# Nanobody mutations at the helix and strand surface of a DUF4162 domain

A proline set within a helix marks this site on a DUF4162 domain-containing protein from Micrococcaceae. Methionine, valine and threonine side chains surround it, and a strand runs alongside. All structures and outcomes described here come from computation, and none from experiment.

Target sequence: MDRINLRGSGNTSAAAAALKALPGVQHVDGGGTGLILTVQDGPSVMPAIVTGAGTAGMAVTSVEIARPDLESVFLHLTGKALRD

Starting nanobody (VHH): QVQLQESGGGLVQPGGSLRLSCAASGSTFRILQMGWYRQVPGKERELVATITSGGTTNFADSARGRFTISRGNAKNTVYLQMNNLKPEDTAVYYCWSLASGRGYIFTWGQGTQVTVSS

A model of the two together, with the target as the first chain:
């Protein structure tokens, strides 16, 4: 299972409810400024997740897939590549 | 990195039309989805429209029936056609993109002002 971290503002509670109903989304947790989704295939569901959150009233500001890829996680946290 | 350039905003009378455009540029990415949010001062940004690389569109209720969204031939440009504009459509319109490369990149544009006033 992939994990997706959505950050944003607005009605994250409504977004969580809407996203729980999407095909391929197993679990949605969090609130406030961030939601963590457990999904079967992150790449295939990502556009629907962004649209669903926005339609429910959450303005998405960042999206991250939690994968076993240290470089990808580091780039997100620092805003630049390790090799730079 | 993805960079977004918006254009097409301006002042228009109620009932008028505007066409916004947004071009994505940069290196080593593939656009998965683009769209538009808008923001009235003092309020949260709200979704207006989305379009996926496969052509699937979605619209907020406030836009449905009046706005259309389309992609340019190269798929890195999106257009928002806004018809029958109303004073409540006055806002800063932000382009955004979701792209894949080494990871996922969500990018906002700098915004373009749309003002609907008589």
């Amino acid at each position: 299972m992939d994990r997706i971290n959505l950050r944003g503002s607005g009605n994250t509670s409504a977004a969580a409810a809407a996203l729980k109903a999407l095909p391929g989304v197993q679990h949605v947790d969090g609130g406030g400024t961030g939601l963590i989704l457990t999904v079967q295939d992150g790449p295939s569901v990502m556009p629907a997740i962004v649209t669903g959150a926005g339609t429910a009233g959450m303005a998405v500001t960042s999206v991250e897939i939690a994968r076993p890829d240290l470089e990808s996680v580091f780039l997100h946290l620092t805003g630049k590549a390790l090799r730079d | 990195q993805v960079q977004l350039q918006e254009s097409g905003g301006g002042l228009v009378q109620p009932g008028g039309s505007l066409r916004l455009s947004c071009a994505a540029s940069g290196s080593t990415f593939r656009i998965l989805q683009m769209g538009w949010y808008r923001q009235v001062p003092g309020k949260e940004r709200e979704l207006v429209a989305t379009i996926t690389s496969g052509g699937t569109t979605n619209f907020a209720d406030s836009a449905r029936g009046r706005f259309t969204i389309s992609r340019g031939n190269a798929k890195n440009t999106v257009y928002l056609q806004m018809n029958n504009l109303k004073p409540e459509d006055t806002a800063v319109y932000y382009c955004w993109s979701l792209a894949s490369g080494r990871g996922y990149i969500f990018t906002w544009g700098q915004g373009t002002q749309v003002t609907v006033s008589s």

Numbering is sequential along each chain and follows no antibody scheme. Initially, the binder's CDR1 and CDR2 meet the target helix around Pro47 and Thr51, its CDR3 spans helix and strand, and its framework hydrogen-bonds to the strand backbone. Each candidate is built from, and compared with, the best design so far, called the incumbent. Mutations are always in the binder.

## Glutamine 33 to leucine, asparagine 58 to glutamine, arginine 102 to glutamine

Together, these mutations are favored by the calculation, and the candidate becomes the incumbent. In CDR1, Gln33 hydrogen-bonds to target Thr51 and the Pro47 backbone, whereas Leu33 lies against the nonpolar Pro47 and Val50. In CDR2, Gln58 keeps contact with target Thr51 but drops the hydrogen bond to Thr55. Neither residue at CDR3 position 102 holds a steady contact. Nonpolar packing may outweigh the lost hydrogen bonds, but no single mutation can be credited.

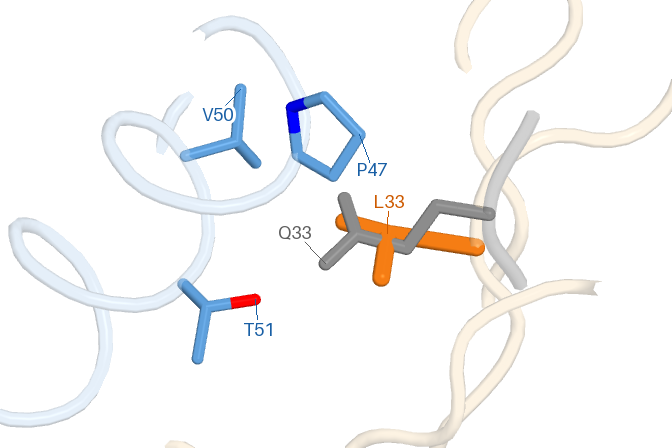
Glutamine 33 to leucine beside target Pro47, Val50 and Thr51, with the old side chain gray, the new one orange and target residues blue. Throughout, dashed lines are the polar contacts of just the one model drawn; the text counts only contacts that most of the models share.

## Threonine 52 to valine

Predicted affinity falls sharply with threonine 52 to valine. Both CDR2 side chains only graze target Pro47, and binder Phe106 loses contact with target Ser62. These small changes do not explain so large a loss.

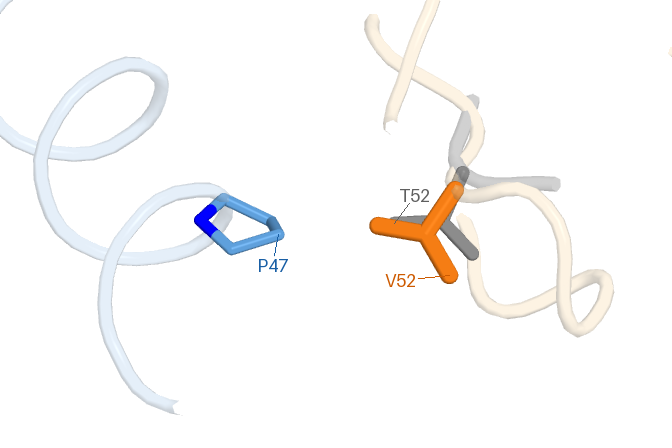
Threonine 52 to valine near target Pro47.

## Phenylalanine 106 to isoleucine

The calculation favors phenylalanine 106 to isoleucine, which is carried forward. This CDR3 position lies along the target strand from Val60 to Val63. Isoleucine keeps that whole stretch while giving up the ring's contact with target Val50, so a compact, branched side chain may fit the strand better.

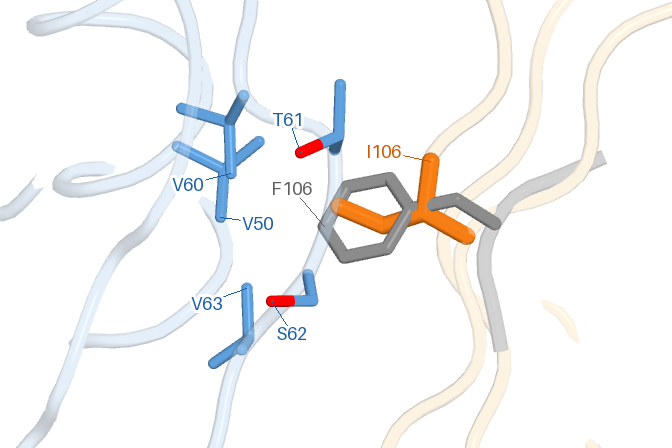
Phenylalanine 106 to isoleucine with target Val50 and Val60 through Val63.

## Threonine 52 to tyrosine, leucine 98 to tryptophan, isoleucine 106 to tyrosine

This combination is strongly disfavored, and no reliable binding arrangement emerges. In the incumbent, Thr52 has no steady contact, CDR3 Leu98 touches target Val50, and Ile106 follows the strand. The added aromatic bulk may crowd the interface.

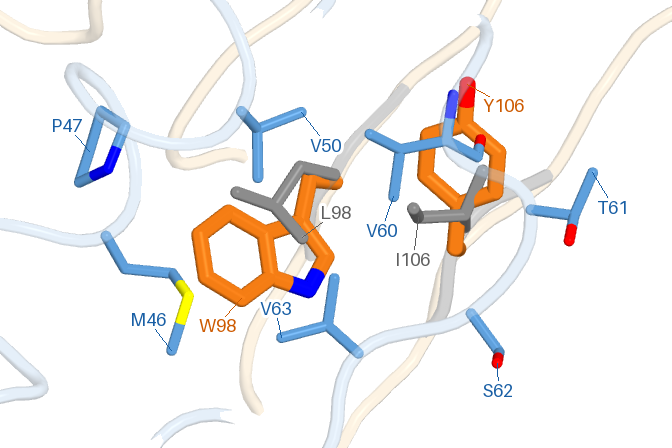
Isoleucine 106 to tyrosine and leucine 98 to tryptophan, laid onto the earlier pose, near target Met46, Pro47, Val50 and Val60 through Val63.

## Tryptophan 96 to glutamine

With tryptophan 96 to glutamine, predicted affinity rises substantially, giving a new incumbent. The CDR3 tryptophan rests on target Val50, whereas glutamine hydrogen-bonds to the backbone of target Val60. Binder Ile106 now reaches Val50, Leu98 reaches Pro47 and Tyr37 reaches Gly54, although Leu47 leaves Thr55. The amide probably satisfies an exposed strand backbone group, while removing the large ring may let its neighbors settle closer.

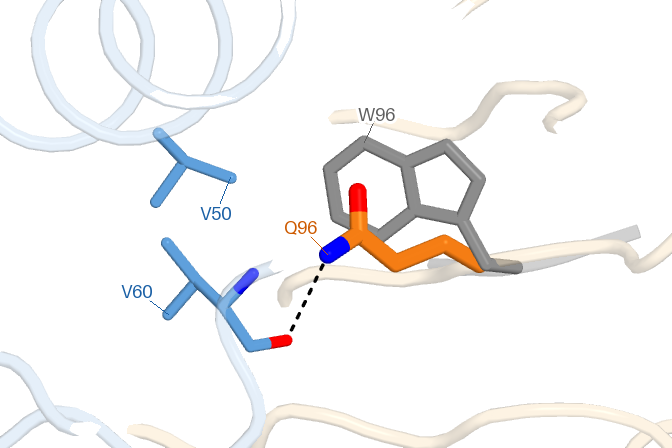
Tryptophan 96 to glutamine with target Val50 and Val60.

## Leucine 98 to isoleucine

Changing leucine 98 to isoleucine lowers predicted affinity. Leucine covers target Met46, Pro47 and Val50, but isoleucine keeps only Val50. Binder Tyr104 also loses target Val63, and Ile106 loses Val50. Branching nearer the backbone seems to shorten the side chain's reach across the helix.

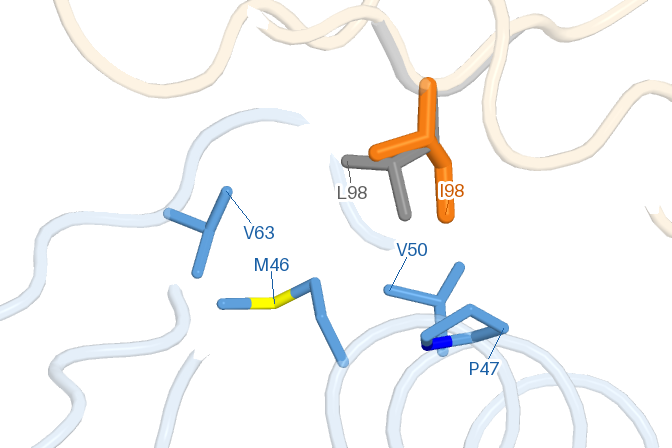
Leucine 98 to isoleucine with target Met46, Pro47, Val50 and Val63.

## Leucine 32 to isoleucine

Leucine 32 to isoleucine leaves predicted affinity essentially unchanged, and Leu32 stays. Either CDR1 residue merely brushes target Pro47, consistent with a peripheral position. Binder Leu98 loses contact with Pro47 and Val50, at no evident cost here.

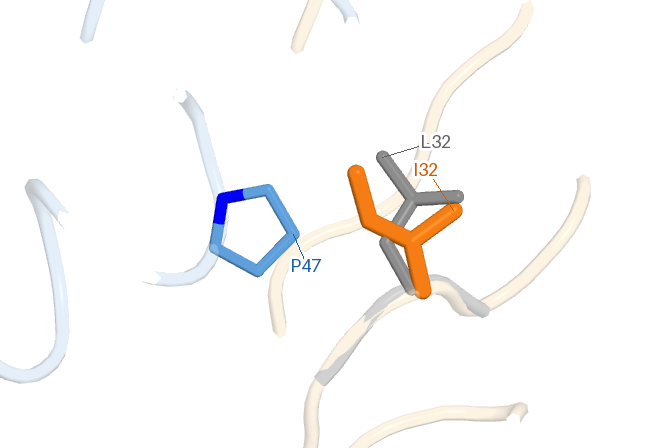
Leucine 32 to isoleucine near target Pro47.

## Leucine 33 to tyrosine, glutamine 96 to tryptophan, isoleucine 106 to proline

The calculation strongly disfavors this set, and the nanobody docks differently. Tyr33 leaves target Val50 for Met46, Val73 and Leu75. Trp96 trades the Val60 hydrogen bond for packing on Met46, Pro47 and Val50, and Pro106 retains only Val50. Losing both holds on the strand plausibly lets the binder shift.

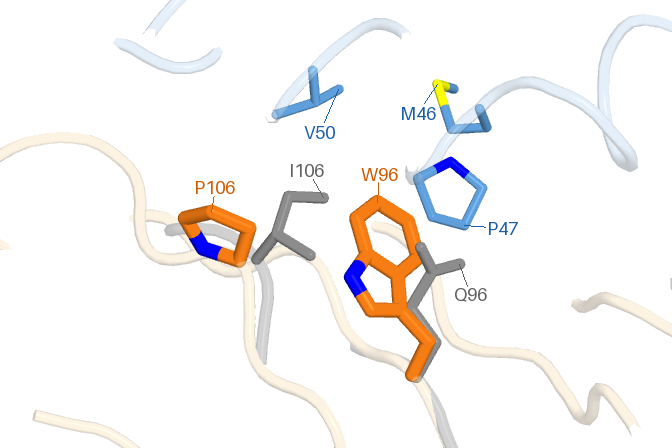
Isoleucine 106 to proline and glutamine 96 to tryptophan near target Met46, Pro47 and Val50, with the old binder laid onto the new pose.

## Threonine 50 to lysine

Threonine 50 to lysine brings a steep fall in predicted affinity. This CDR2 position keeps its contact with target Thr51 and adds a hydrogen bond to the backbone of target Val50, while binder Gln58 and Leu47 both engage target Thr55. The added contacts do not explain the loss, but burying a charge with no acidic partner could.

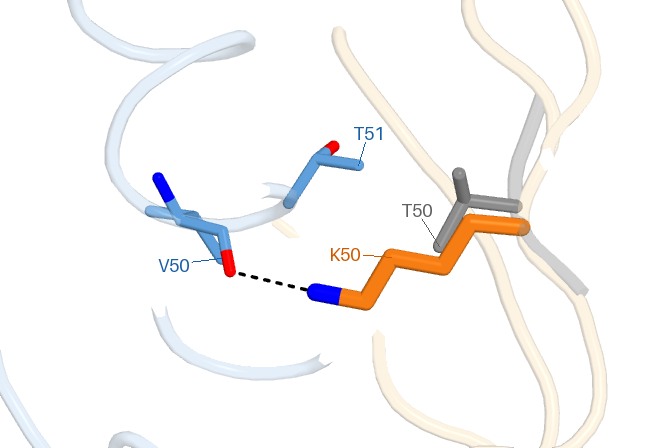
Threonine 50 to lysine with target Val50 and Thr51.

## Leucine 98 to glycine

Leucine 98 to glycine is disfavored by the calculation. Steady contact with target Met46, Pro47 and Val50 disappears, and binder Tyr104 loses target Ile65. Without a side chain, this position presumably leaves the nonpolar patch uncovered.

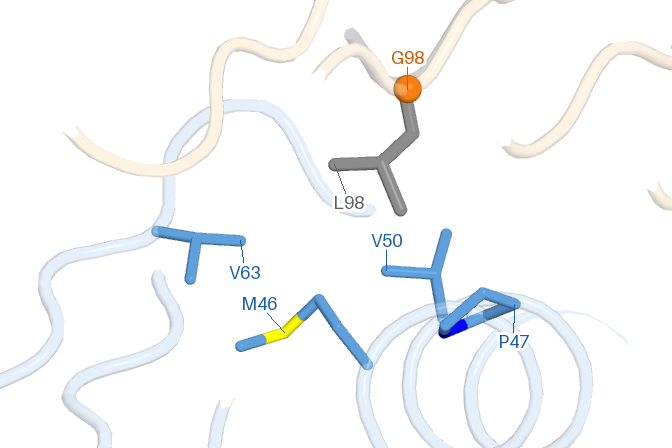
Leucine 98 to glycine with target Met46, Pro47, Val50 and Val63.

## Leucine 98 to phenylalanine

Predicted affinity falls for leucine 98 to phenylalanine. The ring keeps target Met46 and Val50 but exchanges Pro47 for Val63. Since both side chains are hydrophobic, shape appears to matter here as well as nonpolar character.

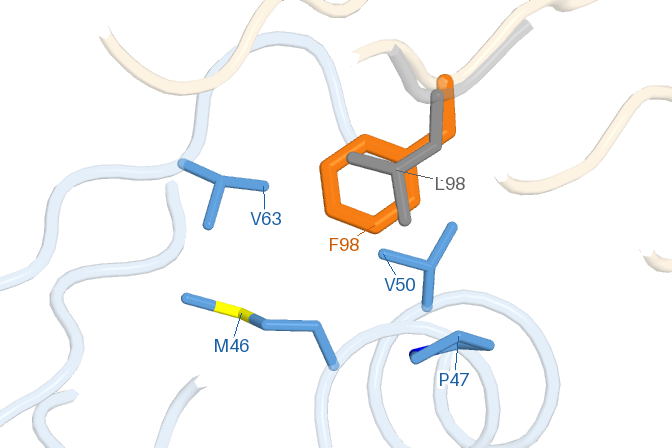
Leucine 98 to phenylalanine with target Met46, Pro47, Val50 and Val63.

## Threonine 50 to leucine, tyrosine 104 to phenylalanine, isoleucine 106 to leucine

As a group, these mutations lower predicted affinity. Leu50 touches target Thr51 as threonine does. In CDR3, Phe104 keeps target Met46 and Ile65 but swaps Val63 for Pro43, and Leu106 loses Ser62. Reduced strand coverage may be responsible, though the individual effects cannot be separated.

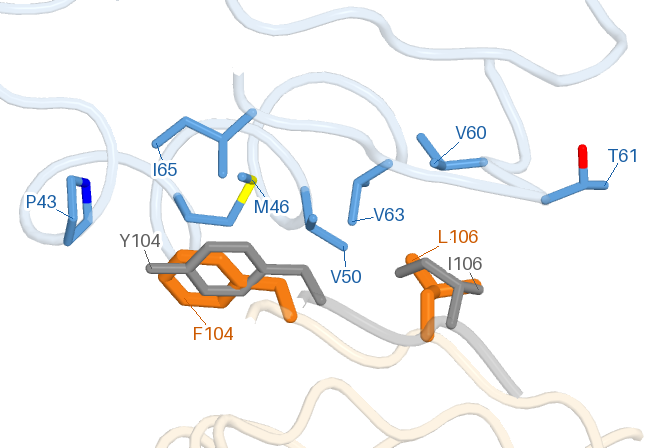
Isoleucine 106 to leucine and tyrosine 104 to phenylalanine with target Pro43, Met46, Val50, Val60, Thr61, Val63 and Ile65.

## Isoleucine 106 to tyrosine

On its own, isoleucine 106 to tyrosine is heavily disfavored. Isoleucine bridges target Val50 and the strand, whereas the tyrosine candidate has no dependable pose. Phenylalanine does dock in earlier designs, so the extra length and polarity of the hydroxyl may be the obstacle.

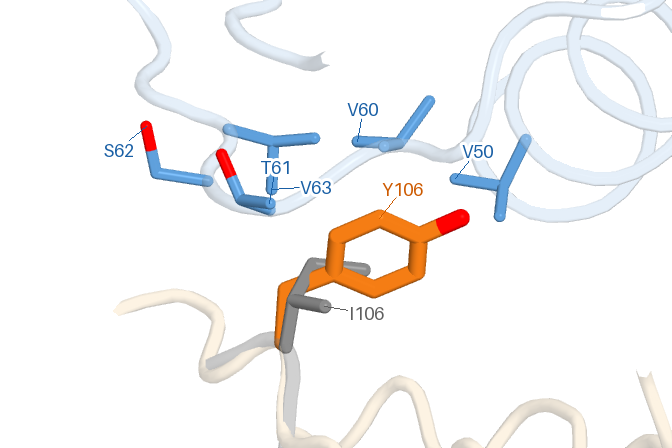
Isoleucine 106 to tyrosine, laid onto the earlier pose, with target Val50 and Val60 through Val63.

## Leucine 98 to proline

A large drop in predicted affinity follows leucine 98 to proline, and the binder cannot be placed with confidence. Proline removes the side chain that covers target Met46, Pro47 and Val50. Because glycine is less damaging, proline probably also distorts the CDR3 backbone.

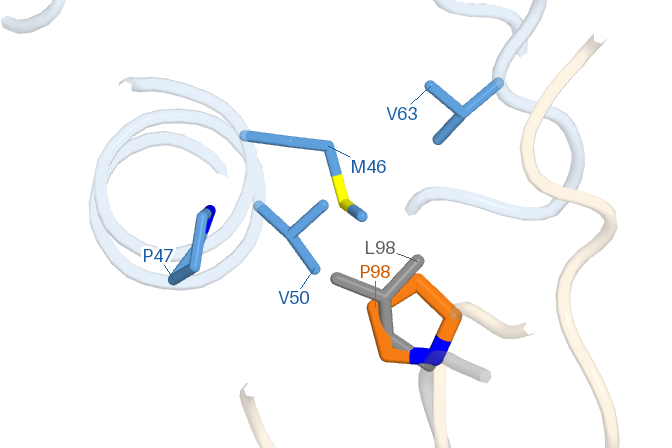
Leucine 98 to proline with target Met46, Pro47, Val50 and Val63.

## Leucine 33 to glutamine, glutamine 96 to tryptophan, isoleucine 106 to phenylalanine

Restoring these starting residues is strongly disfavored by the calculation. Gln33 regains its hydrogen bonds to target Pro47 and Thr51, but Trp96 gives up the Val60 bond for contact with Val50, and Phe106 misses Ser62 and Val63. Binder Leu98 also loses target Pro47 and Val50. The result agrees with the earlier single mutations at 96 and 106, and leaves the role of position 33 unresolved.

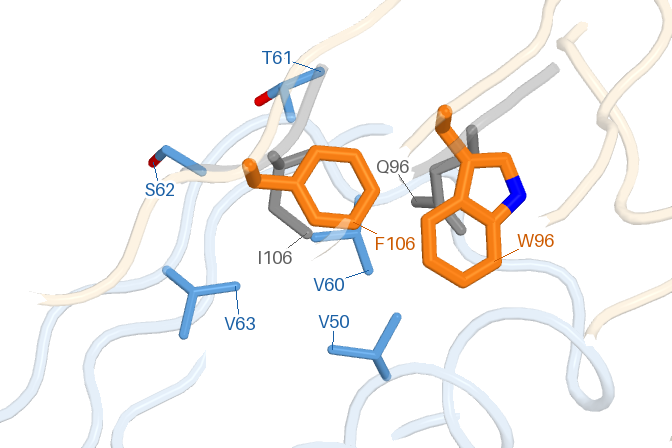
Isoleucine 106 to phenylalanine and glutamine 96 to tryptophan with target Val50 and Val60 through Val63.

## Leucine 32 to alanine, leucine 98 to tryptophan, tyrosine 104 to glycine

Predicted affinity falls steeply for this candidate, which yields no trustworthy complex. Leu32 is marginal in the incumbent, but Leu98 covers the helix and Tyr104 spans target Met46, Val63 and Ile65. Crowding at 98 and an empty space at 104 could both contribute.

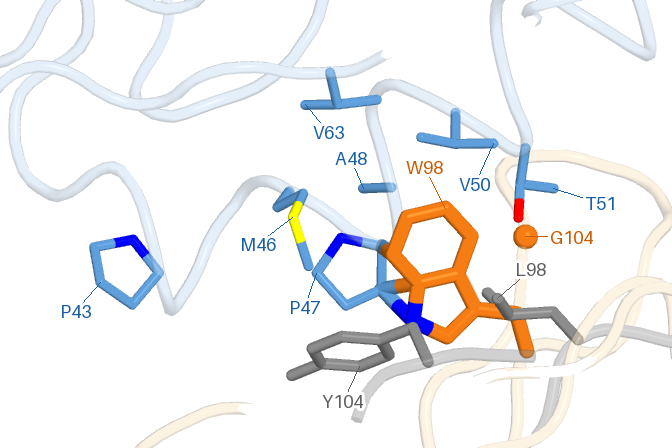
Leucine 98 to tryptophan and tyrosine 104 to glycine near target Pro43, Met46, Pro47, Ala48, Val50, Thr51 and Val63.

## What the predictions favor

The best design carries Leu33, Gln58, Gln96, Gln102 and Ile106. Its predicted affinity is far above that of the starting nanobody, and its interface is modelled with confidence.

Final sequence: QVQLQESGGGLVQPGGSLRLSCAASGSTFRILLMGWYRQVPGKERELVATITSGGTTQFADSARGRFTISRGNAKNTVYLQMNNLKPEDTAVYYCQSLASGQGYIITWGQGTQVTVSS

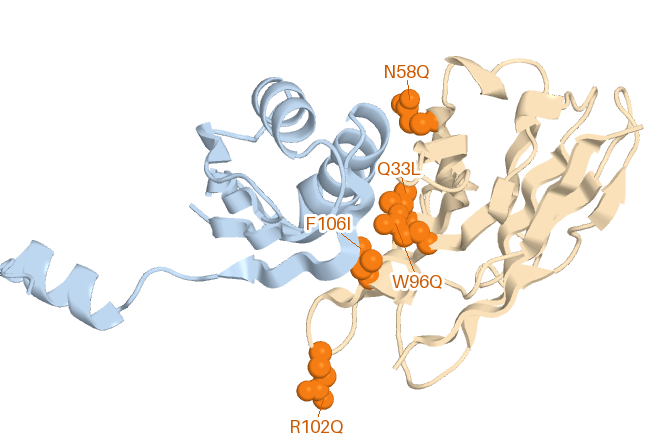
The final complex, with the target pale blue, the binder pale orange and side chains that differ from the start as orange spheres.

The predictions favor moderately sized nonpolar side chains over the target helix, paired with hydrogen bonds to the strand backbone. CDR3 carries the core of the interface. Glutamine at 96 bonds to target Val60, as does framework Trp108. Leucine at 98 covers Met46, Pro47 and Val50, and isoleucine at 106 links Val50 to the strand. Tyr104 spans Met46, Val63 and Ile65, and Leu33 adds contact with Val50, although neither is tested alone.

The calculation favors keeping the small, neutral threonines at binder positions 50 and 52. It disfavors lysine at 50, valine at 52, tryptophan at 96, aromatic rings at 106 and every tested replacement of Leu98, particularly proline.